# Fitting a nanobody to an XRE-family regulator

A methionine sits in a loop just past a helix that ends in aspartate, tyrosine and phenylalanine. This mix of greasy and charged side chains marks the site on our target, a Selenomonadaceae transcriptional regulator with an XRE-family helix-turn-helix domain.

Target: MRLTELRKEKKISQKEFSLIFNVAQNTVSQWETGKRSIDTETLKKIADYFMVTTDYLLGLDEIKSRPSHLEISEDDITLLQKIKNLSPDKREIVDTVIKVNNSDKK

Starting nanobody: QVQLQESGGGLVQAGGSLRLSCAASGSISIRKNMTWYRQAPGKQREWVATMGSRGFLFYASSVEGRFTLSRDNAKNTVYLQMNSLKPEDTAVYYCNLQTRRGDYWGQGTQVTVSS

Predicted complex (target, then binder):
Amino acid sequence: MRLTELRKEKKISQKEFSLIFNVAQNTVSQWETGKRSIDTETLKKIADYFMVTTDYLLGLDEIKSRPSHLEISEDDITLLQKIKNLSPDKREIVDTVIKVNNSDKK
Amino acid sequence: QVQLQESGGGLVQAGGSLRLSCAASGSISIRKNMTWYRQAPGKQREWVATMGSRGFLFYASSVEGRFTLSRDNAKNTVYLQMNSLKPEDTAVYYCNLQTRRGDYWGQGTQVTVSS
């Protein structure tokens, strides 16, 4: 389980984490050491809080998170459809604009 | 770029209610948390409440039972319903969009609770 890793990545102490999830600090410590199991509902909440999959949280997968259609807005879908309909030459223009803007924002 | 607009702040008597809104515009990453923070003058910024991208709700103990998060996906807006307001709730309230690639902040909205 990657709970300690994820908590430290967000710079949250065990105490702060316990307050967010309304549990004792010792409960967080026991989860992190593997001395206490996490119920399914709490596991889902932890995964949601850290924006990771439950498989990643459990250490069953190396992929931290995946895009899903449920997290893509209708505006995003519309934009993607417009991009898909571009000719290759016009698609390159869009790709170049994106590349330039990402390079300039460091 | 993501832009956040808070609204709904104002002056209210103790025991009253306000509803804050945080509207997001622009390109939005696939996974995000919408978080409310508040900062009173001379104090450190305090976490208030978080809505996870899948809808799980998290509240600071000081506001649990009094404040309620909700959202309108069509408007890309998260609401903070604040009931039973106390003078200690007086602060600037900030909306924050947390993503895996970075955070975005609104400008804040003032909430003042008179006794």

Structures and binding outcomes alike are computed, not measured. Numbering is sequential along each chain, and residues are the nanobody's unless assigned to the target.

## Step 1: I28V+T99S

Ile28 in CDR1 and Thr99 in CDR3 have no assignable contacts, since the starting design docks unreliably. Shortening both is predicted to enhance binding, giving a new running best. Val28 makes a backbone-to-backbone hydrogen bond with target Glu74, and Ser99 grazes target Met51. Neither contact explains why smaller side chains help.

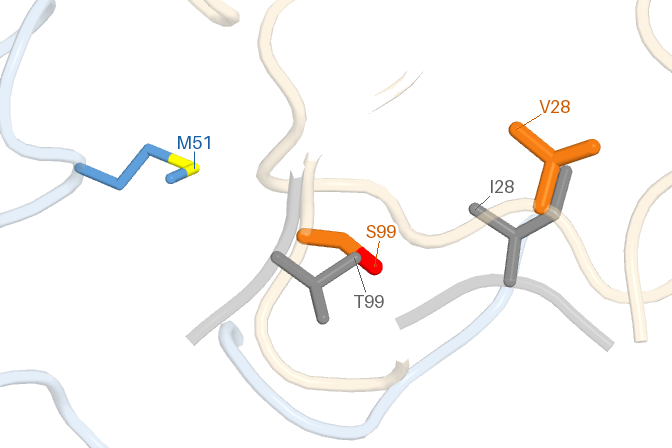
I28V+T99S with target Met51; old side chains are gray, new ones orange and target residues blue. Throughout, dashed lines are the polar contacts of just the one model drawn; the text counts only contacts that most of the models share.

## Step 2: R54Q+Q98D

Arg54 in CDR2 rests against target Asp48 and hydrogen-bonds to it through the backbone; Gln98 in CDR3 hydrogen-bonds to target Lys10. Against the running best, the variant ranks higher for predicted binding and is kept. Gln54 preserves those contacts, Asp98 forms a salt bridge with target Lys10, and target Glu74 gains a salt bridge from Lys32 and a hydrogen bond from Asn76. Better charge pairing probably contributes.

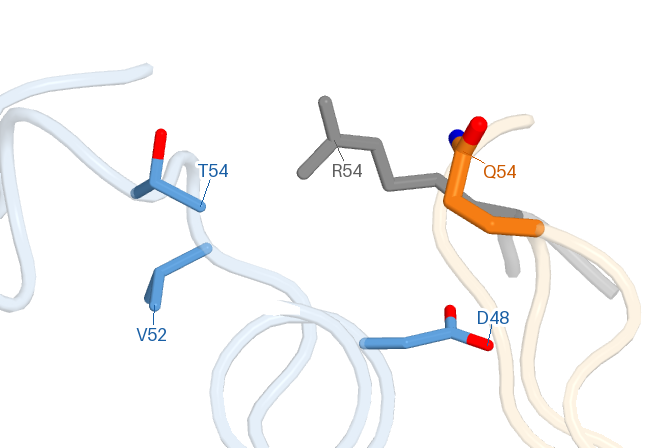
R54Q with target Asp48, Val52 and Thr54.

## Step 3: F58I+R101Y

Phe58 in CDR2 nestles among target Ile20, Phe21, Lys45 and Tyr49. Arg101 in CDR3 lies against target Glu71 and pairs with target Asp76. The computed call is far worse, and the pair is dropped. No reliable complex emerges, plausibly because an aromatic anchor and a salt bridge disappear together.

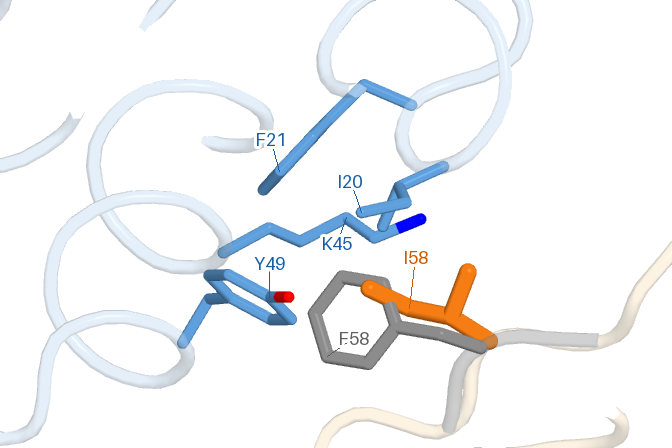
F58I with target Ile20, Phe21, Lys45 and Tyr49.

## Step 4: V28K+F56L

Val28 bonds to the backbone of target Glu74. Phe56 in CDR2 covers target Lys44, Lys45 and Asp48, its backbone bonding to the aspartate. This mutant is expected to bind far less avidly than the running best, which stands. Docking becomes uncertain; the added charge or the reshaped side chain could be responsible.

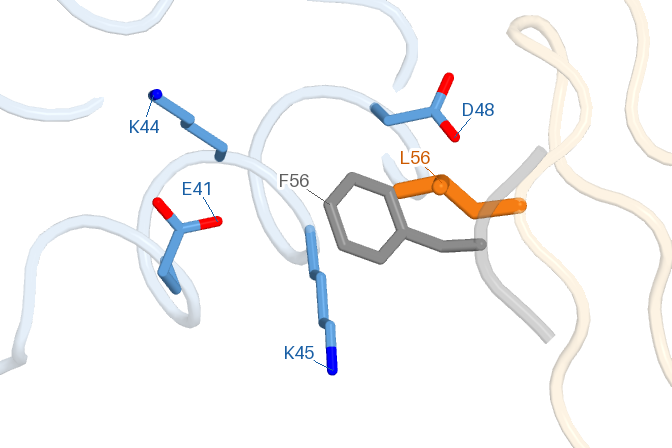
F56L with target Glu41, Lys44, Lys45 and Asp48.

## Step 5: S27Y+S99Y

Ser27 in CDR1 hydrogen-bonds to target Ser73, while Ser99 brushes target Met51 and Glu71. Together, the tyrosines appear to disfavor modelled binding and are discarded. Tyr27 meets target Glu71, and target Met51 is grazed by Tyr99 and newly contacted by Arg100. However, Val28, Ser29 and Ile30 lose their hydrogen bonds to the target, suggesting that added bulk displaces CDR1.

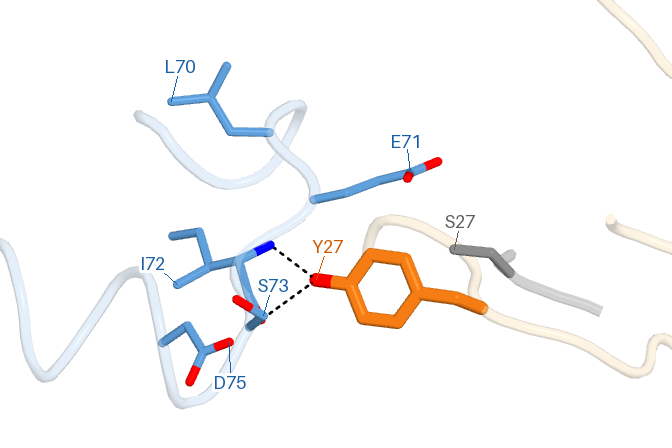
S27Y with target Leu70, Glu71, Ile72, Ser73 and Asp75.

## Step 6: T50V+F56H

Thr50 in CDR2 just reaches target Tyr49, and Phe56 lies along the helix bearing target Asp48. Changing both brings a large predicted impairment, so neither mutation stays. With no dependable complex to inspect, the cause is unresolved.

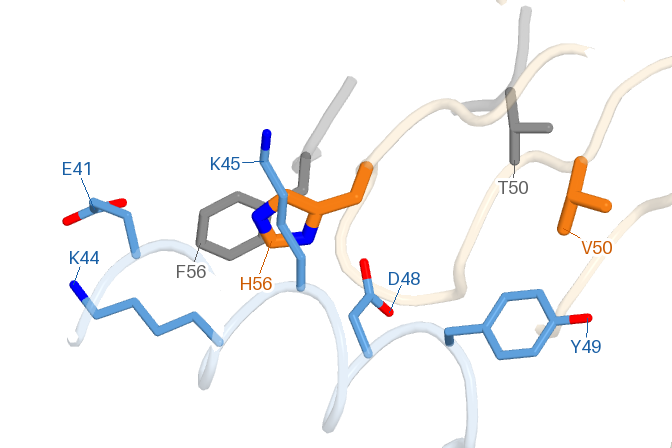
T50V+F56H with target Glu41, Lys44, Lys45, Asp48 and Tyr49.

## Step 7: S29P+F56A

Ser29 in CDR1 hydrogen-bonds to target Glu71; Phe56 still covers target Lys44, Lys45 and Asp48. The variant outranks the running best in predicted binding and replaces it. Pro29 skims target Glu71 through Ser73, while Ala56 keeps the backbone bond and the packing against target Lys45 and Asp48, so the ring seems dispensable.

Lys32 loses its salt bridge, Asn33 its packing against target Met51, and Ser53 a hydrogen bond to target Asp48. The contacts do not explain the gain, though proline may stiffen CDR1.

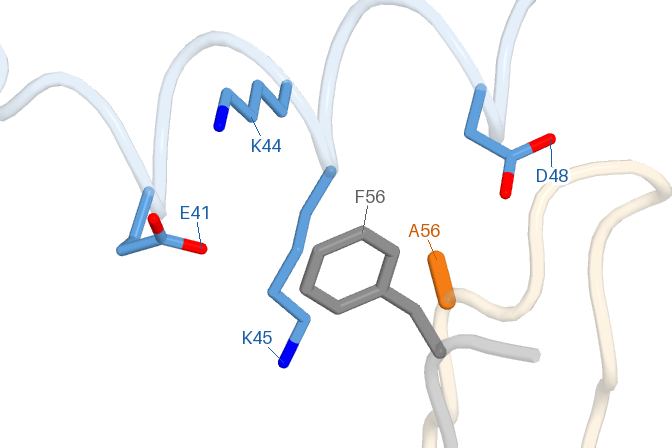
F56A with target Glu41, Lys44, Lys45 and Asp48.

## Step 8: P29V+S53D

Pro29 touches the target only lightly, and the backbone of Ser53 in CDR2 bonds to target Asp48. The prediction comes out worse, leaving the running best in place. Val29 makes no lasting contact, Asp53 keeps the backbone bond, and Asn33 regains target Met51. Repulsion between the aspartates or a looser CDR1 could account for the cost.

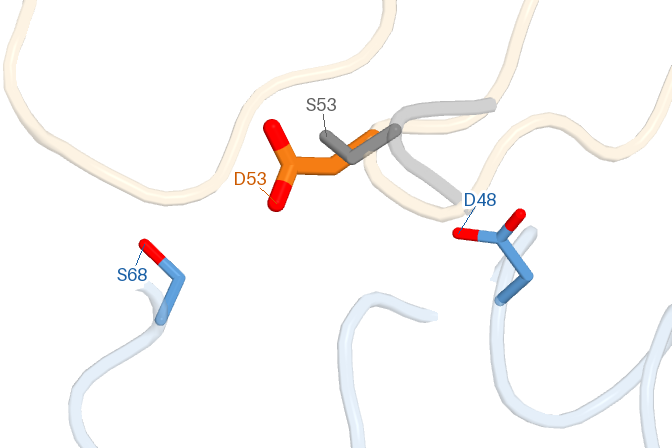
S53D with target Asp48 and Ser68.

## Step 9: N33S+L57Y

Asn33 in CDR1 hydrogen-bonds to the backbone of target Tyr49; Leu57 in CDR2 uses its own backbone to bond to target Lys45. The mutant is predicted to bind much less avidly and is set aside. It finds no convincing placement, perhaps because serine falls short of its partner or tyrosine disturbs CDR2.

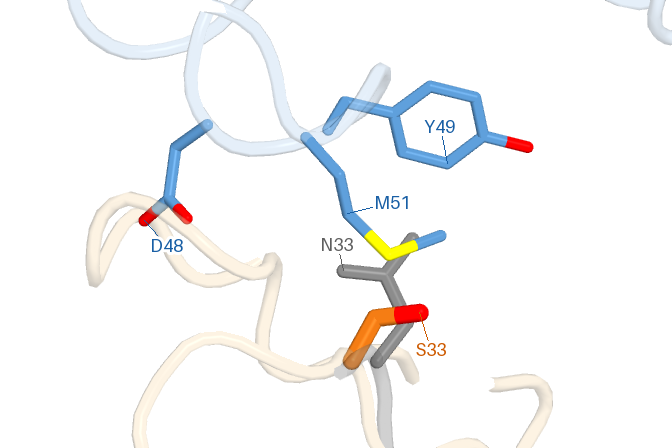
N33S with target Asp48, Tyr49 and Met51.

## Step 10: R31Y+D98E

Arg31 in CDR1 hydrogen-bonds to the backbone of target Arg66, and Asp98 pairs with target Lys10. The combination appears roughly neutral for predicted binding and is not adopted. Tyr31 brushes target Met51, Arg66 and Pro67. Glu98 retains the salt bridge and leans on target Met51, whose backbone gains a hydrogen bond from Arg100. Gains and losses may cancel.

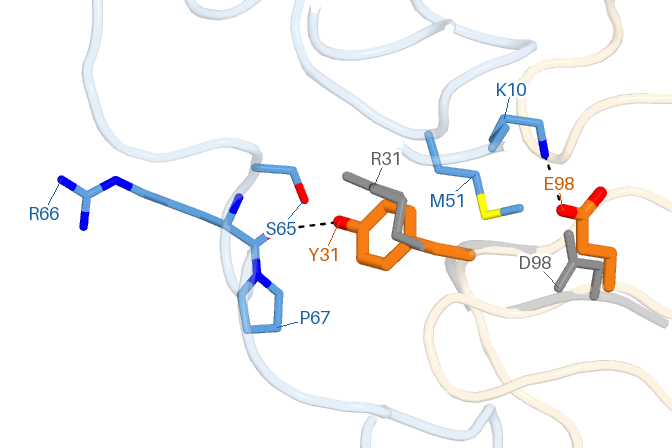
R31Y+D98E with target Lys10, Met51, Ser65, Arg66 and Pro67.

## Step 11: N33M+S53N

Asn33 holds the backbone of target Tyr49, and the Ser53 backbone holds target Asp48. Replacing them severely impairs computed binding, so both remain. No trustworthy arrangement results. Methionine cannot reproduce the amide's hydrogen bonding, although Asn53 may also interfere.

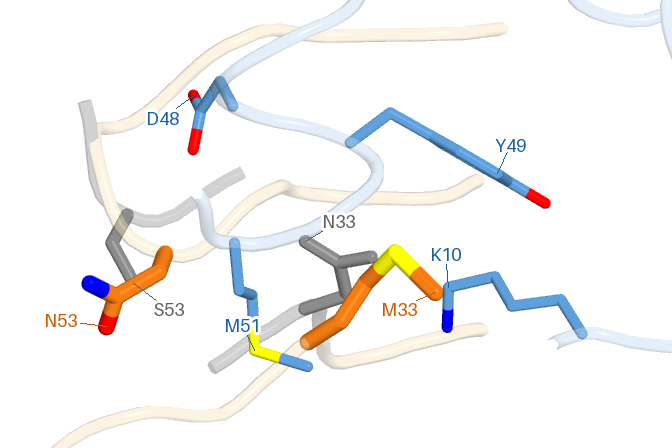
N33M+S53N with target Lys10, Asp48, Tyr49 and Met51.

## Step 12: I30L+S53R

Ile30 in CDR1 pairs backbones with target Ile72 and sits against target Ile72, Ser73 and Ile77; Ser53 bonds to target Asp48. The variant ranks far below the running best in predicted binding and is dropped. Its position is undefined, possibly because leucine's different branching fits poorly or arginine crowds CDR2.

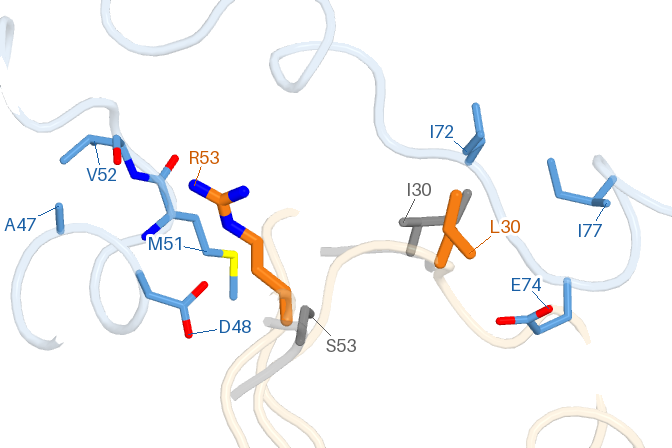
I30L+S53R with target Ala47, Asp48, Met51, Val52, Ile72, Glu74 and Ile77.

## Step 13: R31M+G52A

Arg31 reaches the backbone of target Arg66, while Gly52 in CDR2 scarcely meets target Asp48. The computed call is better, and both mutations carry forward. Met31 settles against target Met51 and Ala52 against target Asp48. Added nonpolar packing probably helps, though neither mutation is tested alone.

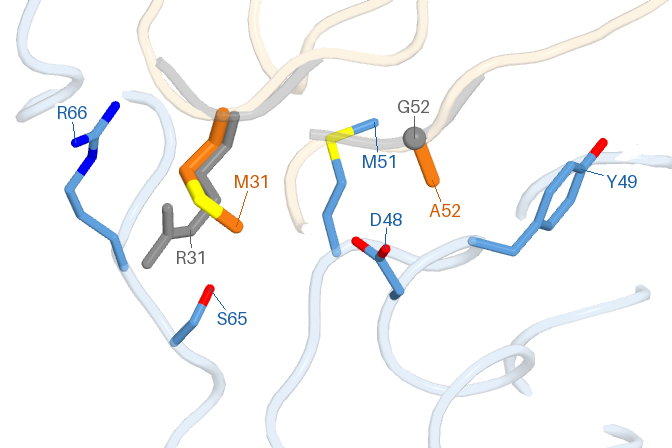
R31M+G52A with target Asp48, Tyr49, Met51, Ser65 and Arg66.

## Step 14: T50Y+A56N

Thr50 grazes target Tyr49; Ala56 contacts target Lys45 and Asp48, with a backbone bond to the latter. This mutant is expected to bind far more weakly than the running best, which is retained. Reliable docking is lost, perhaps because these CDR2 positions are sensitive to side-chain shape.

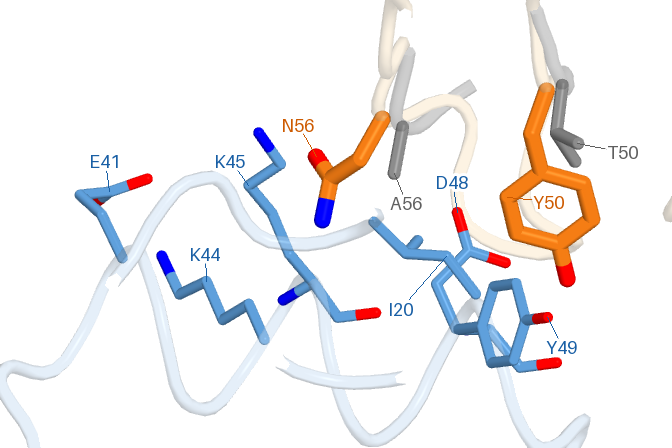
T50Y+A56N with target Ile20, Glu41, Lys44, Lys45, Asp48 and Tyr49.

## Step 15: N33H+L57I

Asn33 and the Leu57 backbone hydrogen-bond to target Tyr49 and Lys45, respectively. Taken together, the mutations appear to disfavor modelled binding strongly and are rejected. No clear binding mode survives. Histidine may miss asparagine's bonding geometry, or isoleucine may strain the backbone.

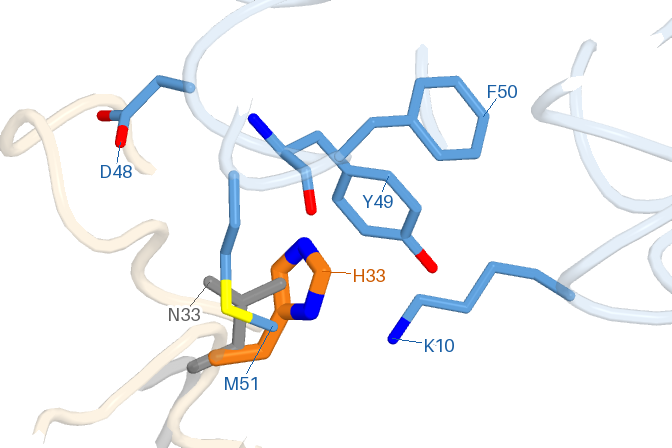
N33H with target Lys10, Asp48, Tyr49, Phe50 and Met51.

## Step 16: P29L+F58L

Pro29 skims target Glu71 through Ser73, and Phe58 contacts target Ile20, Phe21, Lys45 and Tyr49. Changing both to leucine impairs predicted binding, so neither is kept. Leu29 rests on target Glu71 and Ser73; Leu58 retains the hydrophobic partners but loses target Lys45. The Leu57 backbone bond and Arg101 packing also go, although Thr50 gains packing and Ser53 a hydrogen bond. Leucine may fill the ring's place incompletely, and losing proline may also count.

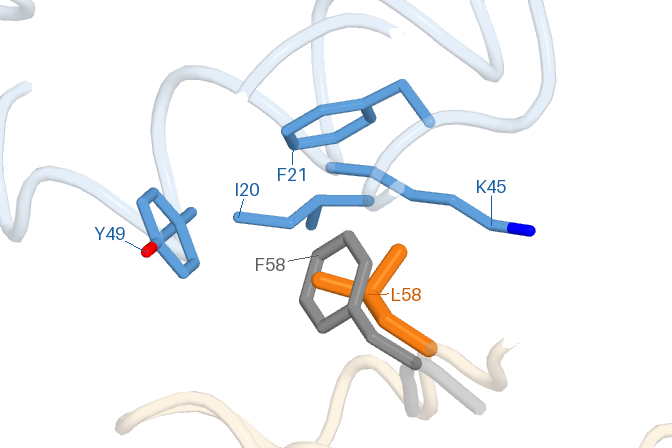
F58L with target Ile20, Phe21, Lys45 and Tyr49.

## What this target wants

The best design comes from step 13 and carries I28V+S29P+R31M+G52A+R54Q+F56A+Q98D+T99S. Its predicted binding is far better than the starting design's, with moderate confidence in the interface.

Final nanobody: QVQLQESGGGLVQAGGSLRLSCAASGSVPIMKNMTWYRQAPGKQREWVATMASQGALFYASSVEGRFTLSRDNAKNTVYLQMNSLKPEDTAVYYCNLDSRRGDYWGQGTQVTVSS

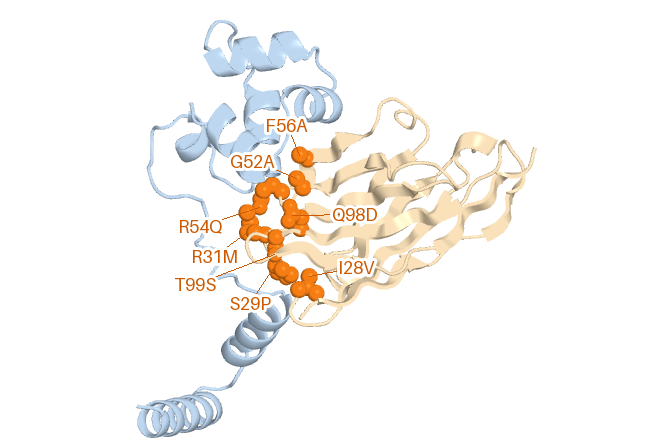
The final complex, with the target pale blue, the nanobody pale orange and mutated side chains as orange spheres.

The predictions favor a CDR2 whose backbone, from Ser53 to Ala56, hydrogen-bonds to target Asp48, with small side chains at 52, 53 and 56. Alongside, Leu57 bonds to target Lys45, aromatic Phe58 occupies the patch around target Ile20, Phe21 and Tyr49, and framework Trp47 meets target Ile20. In CDR1, they favor Pro29, hydrophobic Ile30 against target Ile72 and Ile77, Met31 against target Met51, and the Asn33 amide on the backbone of target Tyr49. CDR3 supplies an acid at 98, aspartate or glutamate, for target Lys10.

The predictions argue against replacing Ile30, Asn33, Thr50, Leu57 or Phe58, enlarging Ser53, or putting tyrosines at both 27 and 99. Size alone does not explain position 56, where phenylalanine and alanine are accommodated but leucine, histidine and asparagine variants fare badly. Because every mutation comes with a partner, each of these preferences remains an inference.